A tyrosine on a strand of the target sits where two loops of the starting nanobody, CDR2 and CDR3, come together. The target is a transcriptional repressor from Muribaculaceae, and the sequence shown may be just one domain of it.

Target sequence: MDSVNKYTANIDDILQRRQVRPTANRIAIFRELLNAGGPLSMAELEERLVTIDKSGLSRTLGLFASRHLVHVIEDGSGAAKYEACQGHSDHSIDDMHPHFHCEGCGVTVCLDDTPVPLVSVPDGYEVYSVNYVIKGLCGVCASKYNS

Starting nanobody: QVQLVESGGGLVQAGGSLRLSCAASGRTSSIHSMGWYRQAPGKQRELVAAILGEIYTLYGDFVKGRFTISRGNAKNTVYLQMNSLSVEDTAVYYCAAITRRIGLGRVFNPDVVNYWGQGTQVTVSS

Predicted complex (target, then binder):
């Protein structure tokens, strides 16, 4: 908690490079996504950002997605999750990585050590993103079934 | 695995500048983030600056605009430009590599670091 309040990050510059004006709300939303270090749902963002109304949050996440600032993860939970893109280029595919969704606790985590398998697409096809999600039980939930 | 080699430390007068360099070798494709930490005698190791992924930079609050972290070419090299140095900046400076995605605030905990350099001494005299 104290460390989050004692640092400077280049969020304004990142937003501006993607043609997003860095308003206070947009900075706050993007900072929460960076602080999480993994995917967050709309509901989780609402809990963290109590001063930002739901419609404003939804519009901002849509803007971030359209500007390739966030990855949108569909993990089968019924609600999309959002994660800050940390890739170098303007393409969101540069920062693609697998995710694991635990069906026991509902948490989705990044699998940074695992590369996304590259699969050929037909000539003339244009790839925008890859959503690679592995589903099952995390270590904690799996051990509950064995106890 | 990953090896980190620092250079550029030394003795400098207060108000002066130093530029630290760190080169990573080995399994560098596993590196997600790189940064600089420092440790003064009798103190805990603390974050100075980091680049998360490829583009997000952050600095410890004590830096106050005096230091700049940058990445070299596409190779795994990071630099720390330190200006307006004071006696309080005297410490061993460590290059660090992190091999997984982490939250912005978690980087302040040195336990998230997977690989450390040997450290380079920075001494600021009055």
């Amino acid at each position: 908690m104290d460390s989050v309040n004692k640092y400077t990050a280049n969020i304004d510059d990142i937003l501006q490079r993607r043609q997003v004006r860095p308003t206070a709300n947009r900075i706050a939303i993007f900072r929460e996504l960076l602080n999480a270090g993994g995917p967050l749902s709309m509901a989780e963002l609402e809990e963290r950002l109590v001063t930002i109304d739901k419609s404003g949050l939804s519009r901002t996440l849509g803007l971030f997605a359209s500007r390739h600032l966030v990855h949108v993860i569909e993990d089968g939970s019924g609600a999309a999750k959002y994660e800050a893109c940390q890739g170098h280029s303007d393409h969101s595919i540069d920062d693609m990585h697998p995710h694991f969704h635990c069906e026991g606790c509902g948490v989705t985590v990044c699998l940074d050590d695992t590369p996304v398998p590259l699969v050929s697409v037909p000539d003339g096809y244009e790839v925008y993103s890859v959503n690679y999600v592995i589903k099952g039980l995390c270590g904690v939930c799996a051990s509950k079934y064995n106890s | 695995q990953v090896q980190l080699v620092e250079s550029g430390g030394g003795l400098v007068q207060a108000g002066g500048s130093l530029r630290l360099s760190c080169a990573a070798s080995g399994r560098t494709s596993s590196i997600h983030s790189m940064g600089w930490y420092r440790q003064a005698p009798g103190k805990q190791r603390e974050l100075v600056a980091a680049i998360l992924g490829e583009i997000y930079t952050l600095y410890g609050d004590f830096v106050k605009g005096r230091f700049t972290i940058s990445r070299g070419n596409a190779k795994n090299t990071v630099y720390l430009q330190m200006n307006s140095l004071s006696v309080e900046d005297t410490a061993v400076y460590y290059c660090a590599a992190i091999t997984r995605r982490i939250g912005l605030g978690r980087v302040f905990n040195p336990d998230v670091v997977n690989y450390w350099g040997q450290g380079t001494q920075v001494t600021v005299s009055s």

That tyrosine is Y7, with residues numbered sequentially along each chain and not by an antibody scheme. The binder's CDR2 runs beside the Y7 strand and reaches the target's I14, F30 and L34 on helices and its C85–H88 loop. CDR3 meets the target at Y7, L34 and N35, and also at the acidic E83, D95 and D112.

All structures and binding effects here are predicted by computation, not measured in a laboratory. Each candidate is made from the running best, initially the starting nanobody, and compared with it.

What does I55N do in CDR2?

Result: Predicted binding is reduced. The binder's I55 rests against the target's I14, Q86, G87 and H88, and its backbone hydrogen-bonds to N10. With asparagine, the binder cannot be placed reliably. A polar amide is probably a poor substitute for a hydrocarbon side chain beside the target's I14.

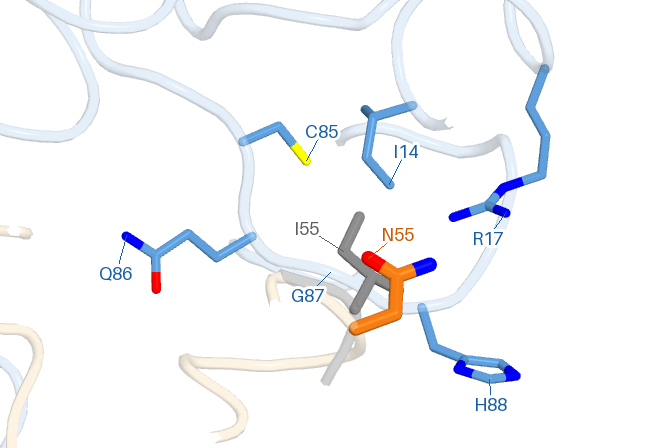
I55N is laid onto the earlier pose, with the old side chain gray, the new one orange and target residues including I14, Q86 and H88 blue. The close-ups each come from a single predicted structure, whose polar contacts are dashed; the text goes by what most predictions agree on, which may be fewer bonds.

How does R100N in CDR3 fare?

Result: Predicted binding is essentially unchanged, and the edit is not kept. Arginine lies against the target's D112, which the shorter asparagine only grazes. Despite the opposite charges, the original contact seems to contribute little.

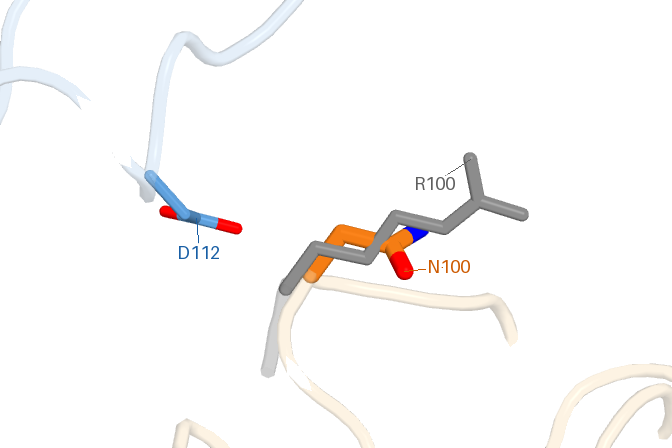
R100N is shown beside the target's D112.

What happens when Y56H in CDR2 joins G103A and G105Q in CDR3?

Result: The candidate comes out behind in the prediction. The binder's Y56 nestles among the target's I14, F30, L34, C85 and Q86 and hydrogen-bonds to the C85 backbone, while both glycines skim the surface around N35. The new complex is too uncertain to read, so no single edit can be blamed.

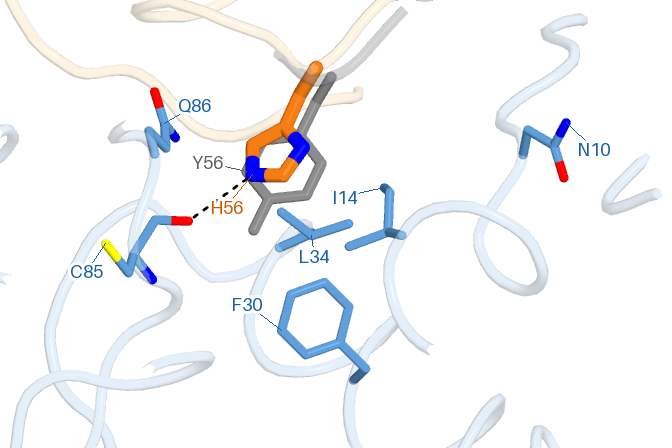
Y56H appears among the target's I14, F30, L34, C85 and Q86.

What is the effect of I55M in CDR2 with R101F and I102R in CDR3?

Result: The predicted effect is negative. The binder's R101 forms salt bridges with the target's E83 and D95, which phenylalanine cannot do. Its I55 sits against the target's I14, and its I102 only brushes G37 and Q86. Losing the charge at 101 is a plausible cause, but the edits come together and yield no dependable pose.

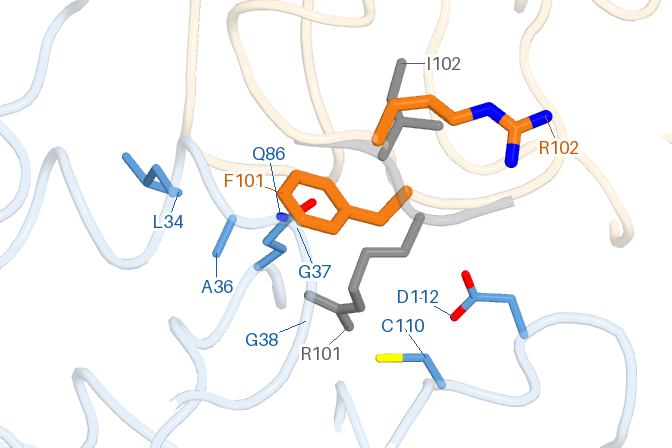
R101F and I102R are laid onto the earlier pose near the target's G37, Q86, C110 and D112.

How does the prediction respond to F108G in CDR3?

Result: There is a large predicted gain, and this candidate becomes the running best. Phenylalanine leans on the target's Y7, whereas glycine hardly reaches it. The binder's framework L47 now meets Y7 and its L104 meets the target's A9, although its R101 loses a hydrogen bond to the target's A84 backbone. The bulky ring may have kept neighbouring residues from settling against the strand.

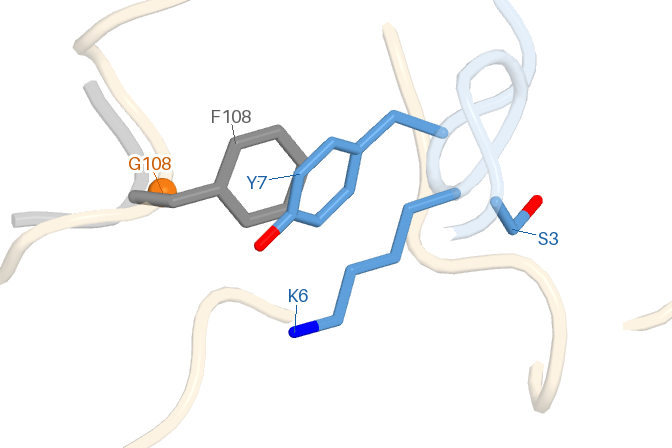
F108G is shown with the target's S3, K6 and Y7.

With G108 in place, what does G105Y do in CDR3?

Result: Predicted binding is improved, and Y105 joins the running best. Glycine offers only a glancing contact with the target's N35. Tyrosine spreads across the target's V4, Y7, R31 and N35, hydrogen-bonding to R31 and, through its backbone, to N35. A broad ring with a polar tip appears to suit this partly hydrophobic, partly polar surface. Elsewhere, the binder's E54 gains a hydrogen bond to the target's H88 but nears the like-charged D94.

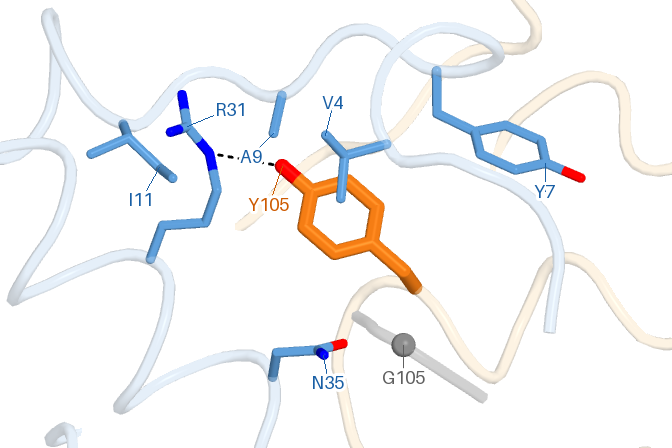
G105Y is shown with the target's V4, Y7, R31 and N35.

What comes of combining T57N and L58N in CDR2 with Y105L in CDR3?

Result: The predicted loss is large. In the running best, the binder's T57 makes backbone hydrogen bonds with the target's N10, its L58 covers Y7 and A9, and its Y105 hydrogen-bonds to R31. The candidate has no trustworthy pose. Both the polar amide at 58 and the missing ring at 105 could contribute.

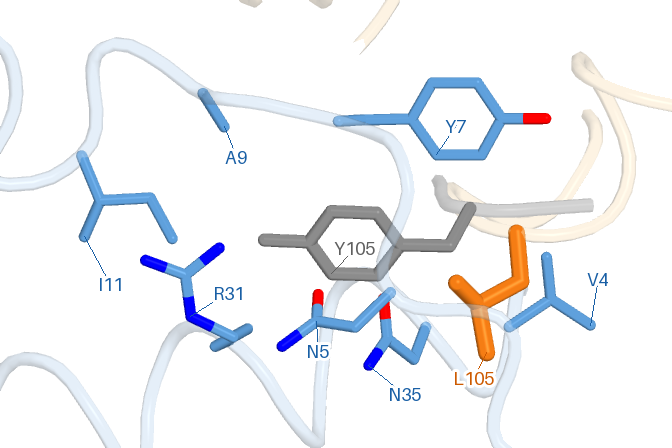
Y105L appears near the target's V4, Y7, R31 and N35.

How does L58F in CDR2 compare?

Result: This candidate is expected to be a much weaker binder. Phenylalanine keeps leucine's contacts with the target's Y7 and A9 and adds T8, while the binder's D61 gains a hydrogen bond to the target's K6 backbone. These contacts do not explain the loss, and they show that touching more of the target need not help.

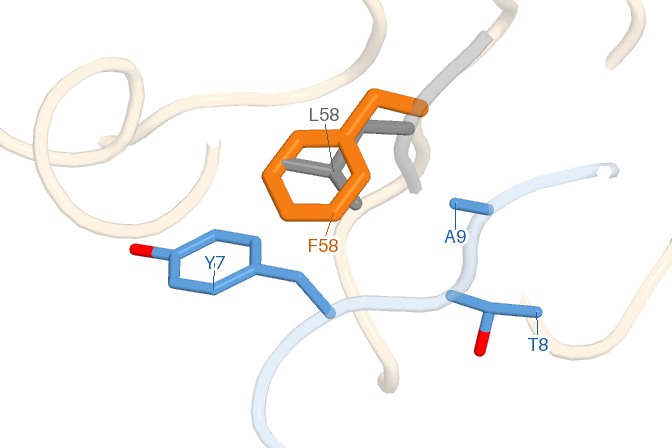
L58F is shown along the target's Y7, T8 and A9.

What about Y105V in CDR3?

Result: Predicted binding is sharply reduced. Valine only skims the target's S3 and N35, giving up tyrosine's broad packing and its hydrogen bonds to R31 and N35. The short, branched side chain probably cannot span this patch.

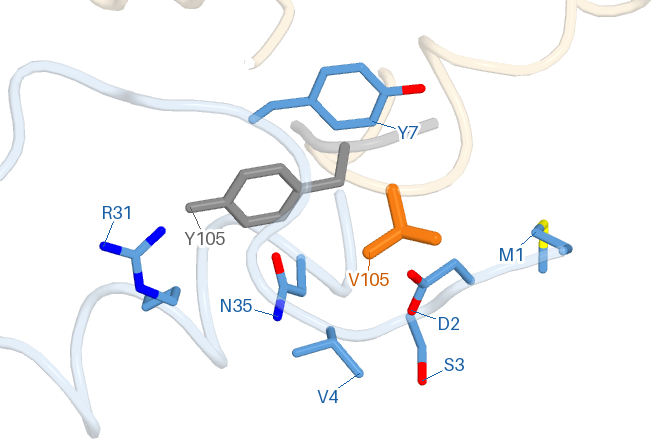
Y105V is drawn with the target's S3, V4, Y7, R31 and N35.

What follows from R101G in CDR3?

Result: The candidate comes out far behind in the prediction. In the running best, the binder's R101 forms a salt bridge with the target's D95, hydrogen-bonds to H97, touches C110 and bonds to D112 through its backbone. Glycine leaves the binder without a reliable placement. Removing a long, positive side chain from an acidic region is a likely cause, and a more flexible loop may add to it.

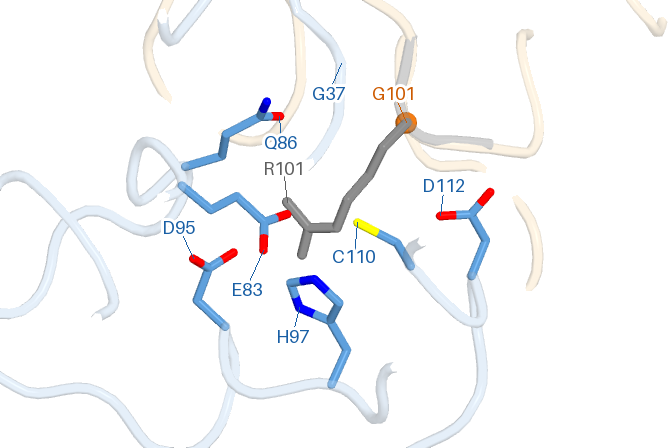
R101G is laid onto the earlier pose among the target's E83, D95, H97, C110 and D112.

How do I55Y and T57E in CDR2 fare alongside R101Y in CDR3?

Result: The predicted effect is strongly negative, and the binder shifts on the target. Its Y55 keeps the target's I14 but leaves the Q86–H88 stretch for R17 and R18. Its E57 preserves the backbone bonds to the target's N10. Its Y101 hydrogen-bonds to the target's E83 but cannot replace the salt bridge to D95. New contacts, including a salt bridge from the binder's R106 to the target's D112, apparently fail to compensate, though each edit's share is unknown.

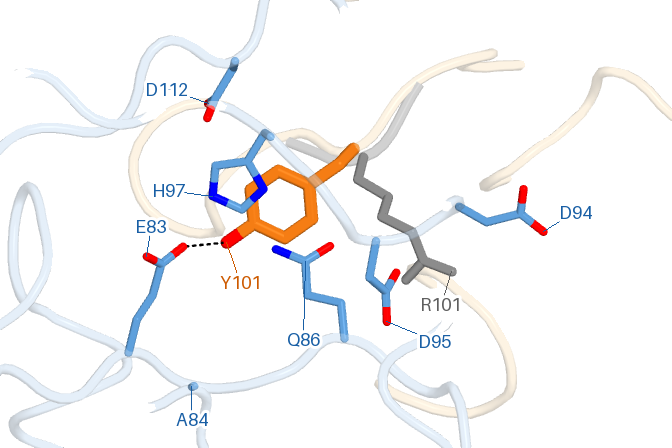
R101Y is shown near the target's E83, Q86, D95, H97 and D112, with the old binder laid onto the new pose.

What does L58K do in CDR2?

Result: It brings a large predicted loss. Leucine lies over the target's Y7 and A9, and with lysine no convincing complex emerges. A charged side chain is probably ill suited to this nonpolar spot, although the phenylalanine result suggests that shape matters too.

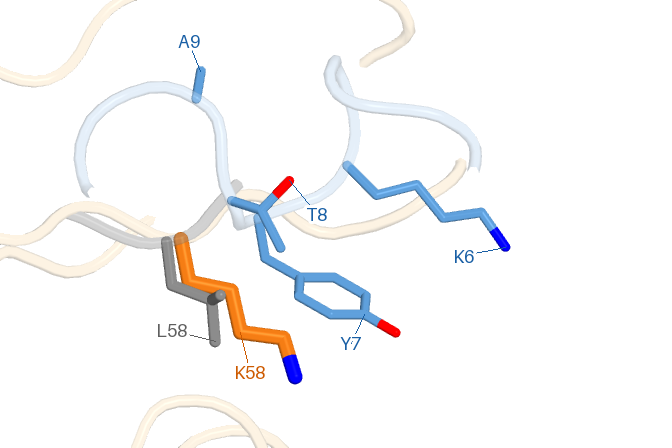
L58K appears beside the target's K6, Y7, T8 and A9.

What happens with L52R and Y59V in CDR2 plus G108A in CDR3?

Result: The candidate comes out ahead in the prediction, and all three edits enter the running best. Where the binder's L52 only grazes the target's Q86, R52 hydrogen-bonds to the target's L34 backbone. Valine at 59 retains the main-chain pairing with the target's T8, which needs no particular side chain. Alanine at 108 restores packing against the target's Y7 with far less bulk than phenylalanine. The binder's E54 also loses both its hydrogen bond to the target's H88 and its close approach to D94. No one edit can be given the credit.

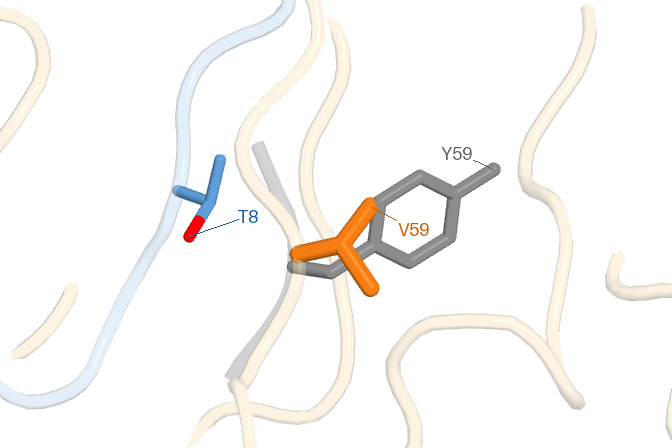
Y59V is shown beside the target's T8.

How does I55R in CDR2 combine with G103T and R106Y in CDR3?

Result: The candidate is expected to be a weaker binder. Arginine at 55 gives up isoleucine's packing with the target's I14, G87 and H88 and lies against the positive R17. The CDR3 edits turn faint contacts into closer ones, with T103 hydrogen-bonding to the backbone of the target's L34 and A36, and Y106 meeting its M1, A36 and G37. Repulsion and lost packing at 55 may outweigh these additions, but I55R is not tested alone.

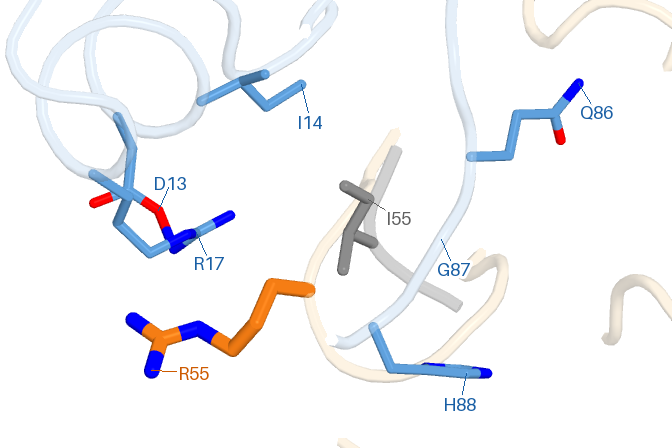
I55R is drawn with the target's I14, R17, G87 and H88.

What is the effect of Y56M and L58H in CDR2 with Y105Q in CDR3?

Result: Predicted binding is greatly reduced. The edits replace side chains that cover the target's I14 and L34, its Y7–A9 strand, and its R31 and N35, and the resulting pose is uncertain. The single edits at binder positions 58 and 105 make those two reasonable suspects.

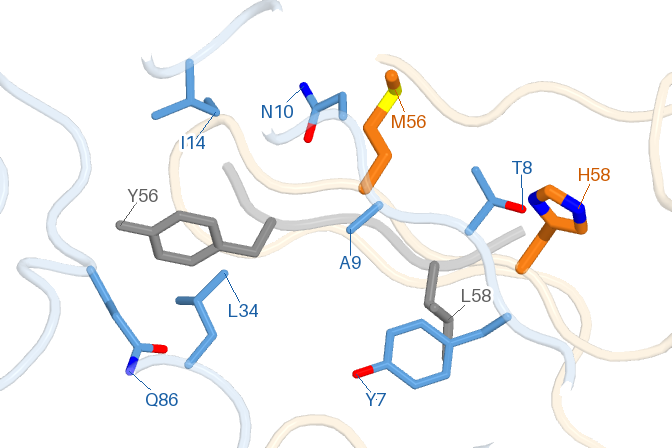
Y56M and L58H are shown with the target's Y7, A9, I14, L34 and Q86.

How do Y56V, T57L and V59Y fare together in CDR2?

Result: Together they give a large predicted loss. In the running best, the binder's Y56 lies among the target's I14, F30 and L34, while its T57 and V59 pair with the backbone of N10 and T8. The threonine side chain also hydrogen-bonds to N10, which leucine's cannot do. With no reliable pose, the new contacts cannot be assessed.

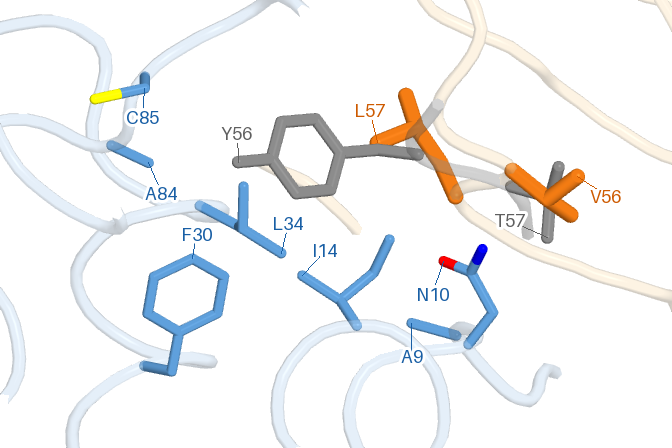
Y56V and T57L are laid onto the earlier pose near the target's N10, I14, F30 and L34.

What does Y56V do by itself?

Result: Predicted binding is about the same, so the running best keeps Y56. Valine still touches the target's I14 and L34 but loses F30, C85 and Q86, along with the hydrogen bond to C85. The remaining hydrophobic contact seems to be enough. The preceding loss therefore points to T57L, V59Y or the combination, with T57L the likelier single cause because earlier running bests carry Y59.

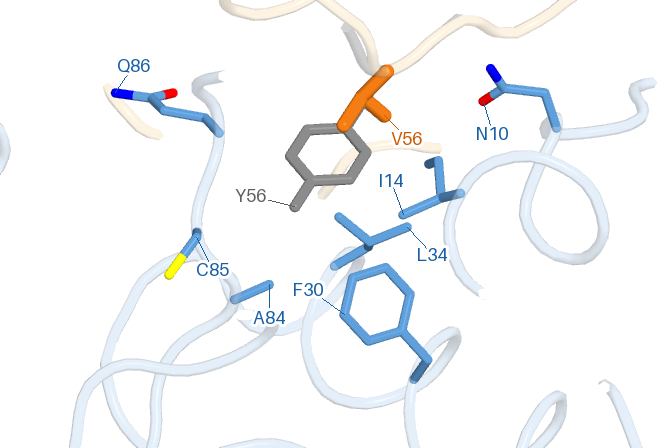
Y56V appears among the target's I14, F30, L34, C85 and Q86.

The best design overall differs from the start by L52R, Y59V, G105Y and F108A. It has a confidently modelled interface and comes out far ahead of the start in the prediction.

Its sequence: QVQLVESGGGLVQAGGSLRLSCAASGRTSSIHSMGWYRQAPGKQRELVAAIRGEIYTLVGDFVKGRFTISRGNAKNTVYLQMNSLSVEDTAVYYCAAITRRIGLYRVANPDVVNYWGQGTQVTVSS

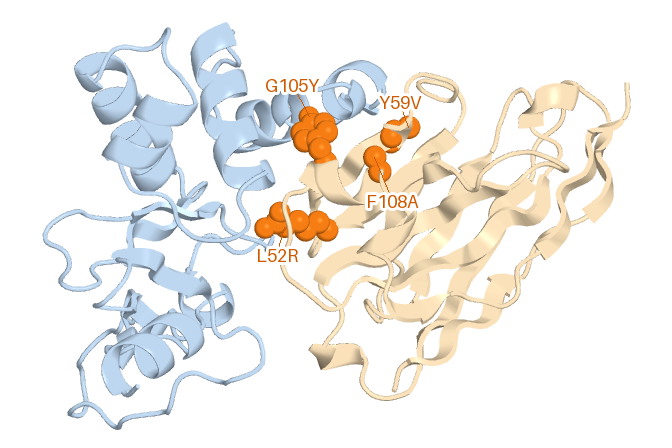
The whole final complex shows the target in pale blue and the binder in pale orange, with side chains that differ from the start as orange spheres.

Against this target, the predictions favor a binder whose backbone at 57, 59 and 61 pairs with the target's N10, T8 and K6. Along that stretch they favor isoleucine at 55 against the target's I14, leucine at 58 over its Y7 and A9, and more tentatively threonine at 57. Binder position 56 accepts either tyrosine or valine against the target's I14 and L34. Arginine at 52 and valine at 59 are supported only as part of a group of edits.

In CDR3, the predictions favor a long, positive arginine at 101 facing the target's acidic residues, a broad tyrosine at 105 across its V4, R31 and N35, and a small residue at 108 beside its Y7. They argue against asparagine at 55, phenylalanine or lysine at 58, glycine at 101, valine at 105 and a bulky ring at 108.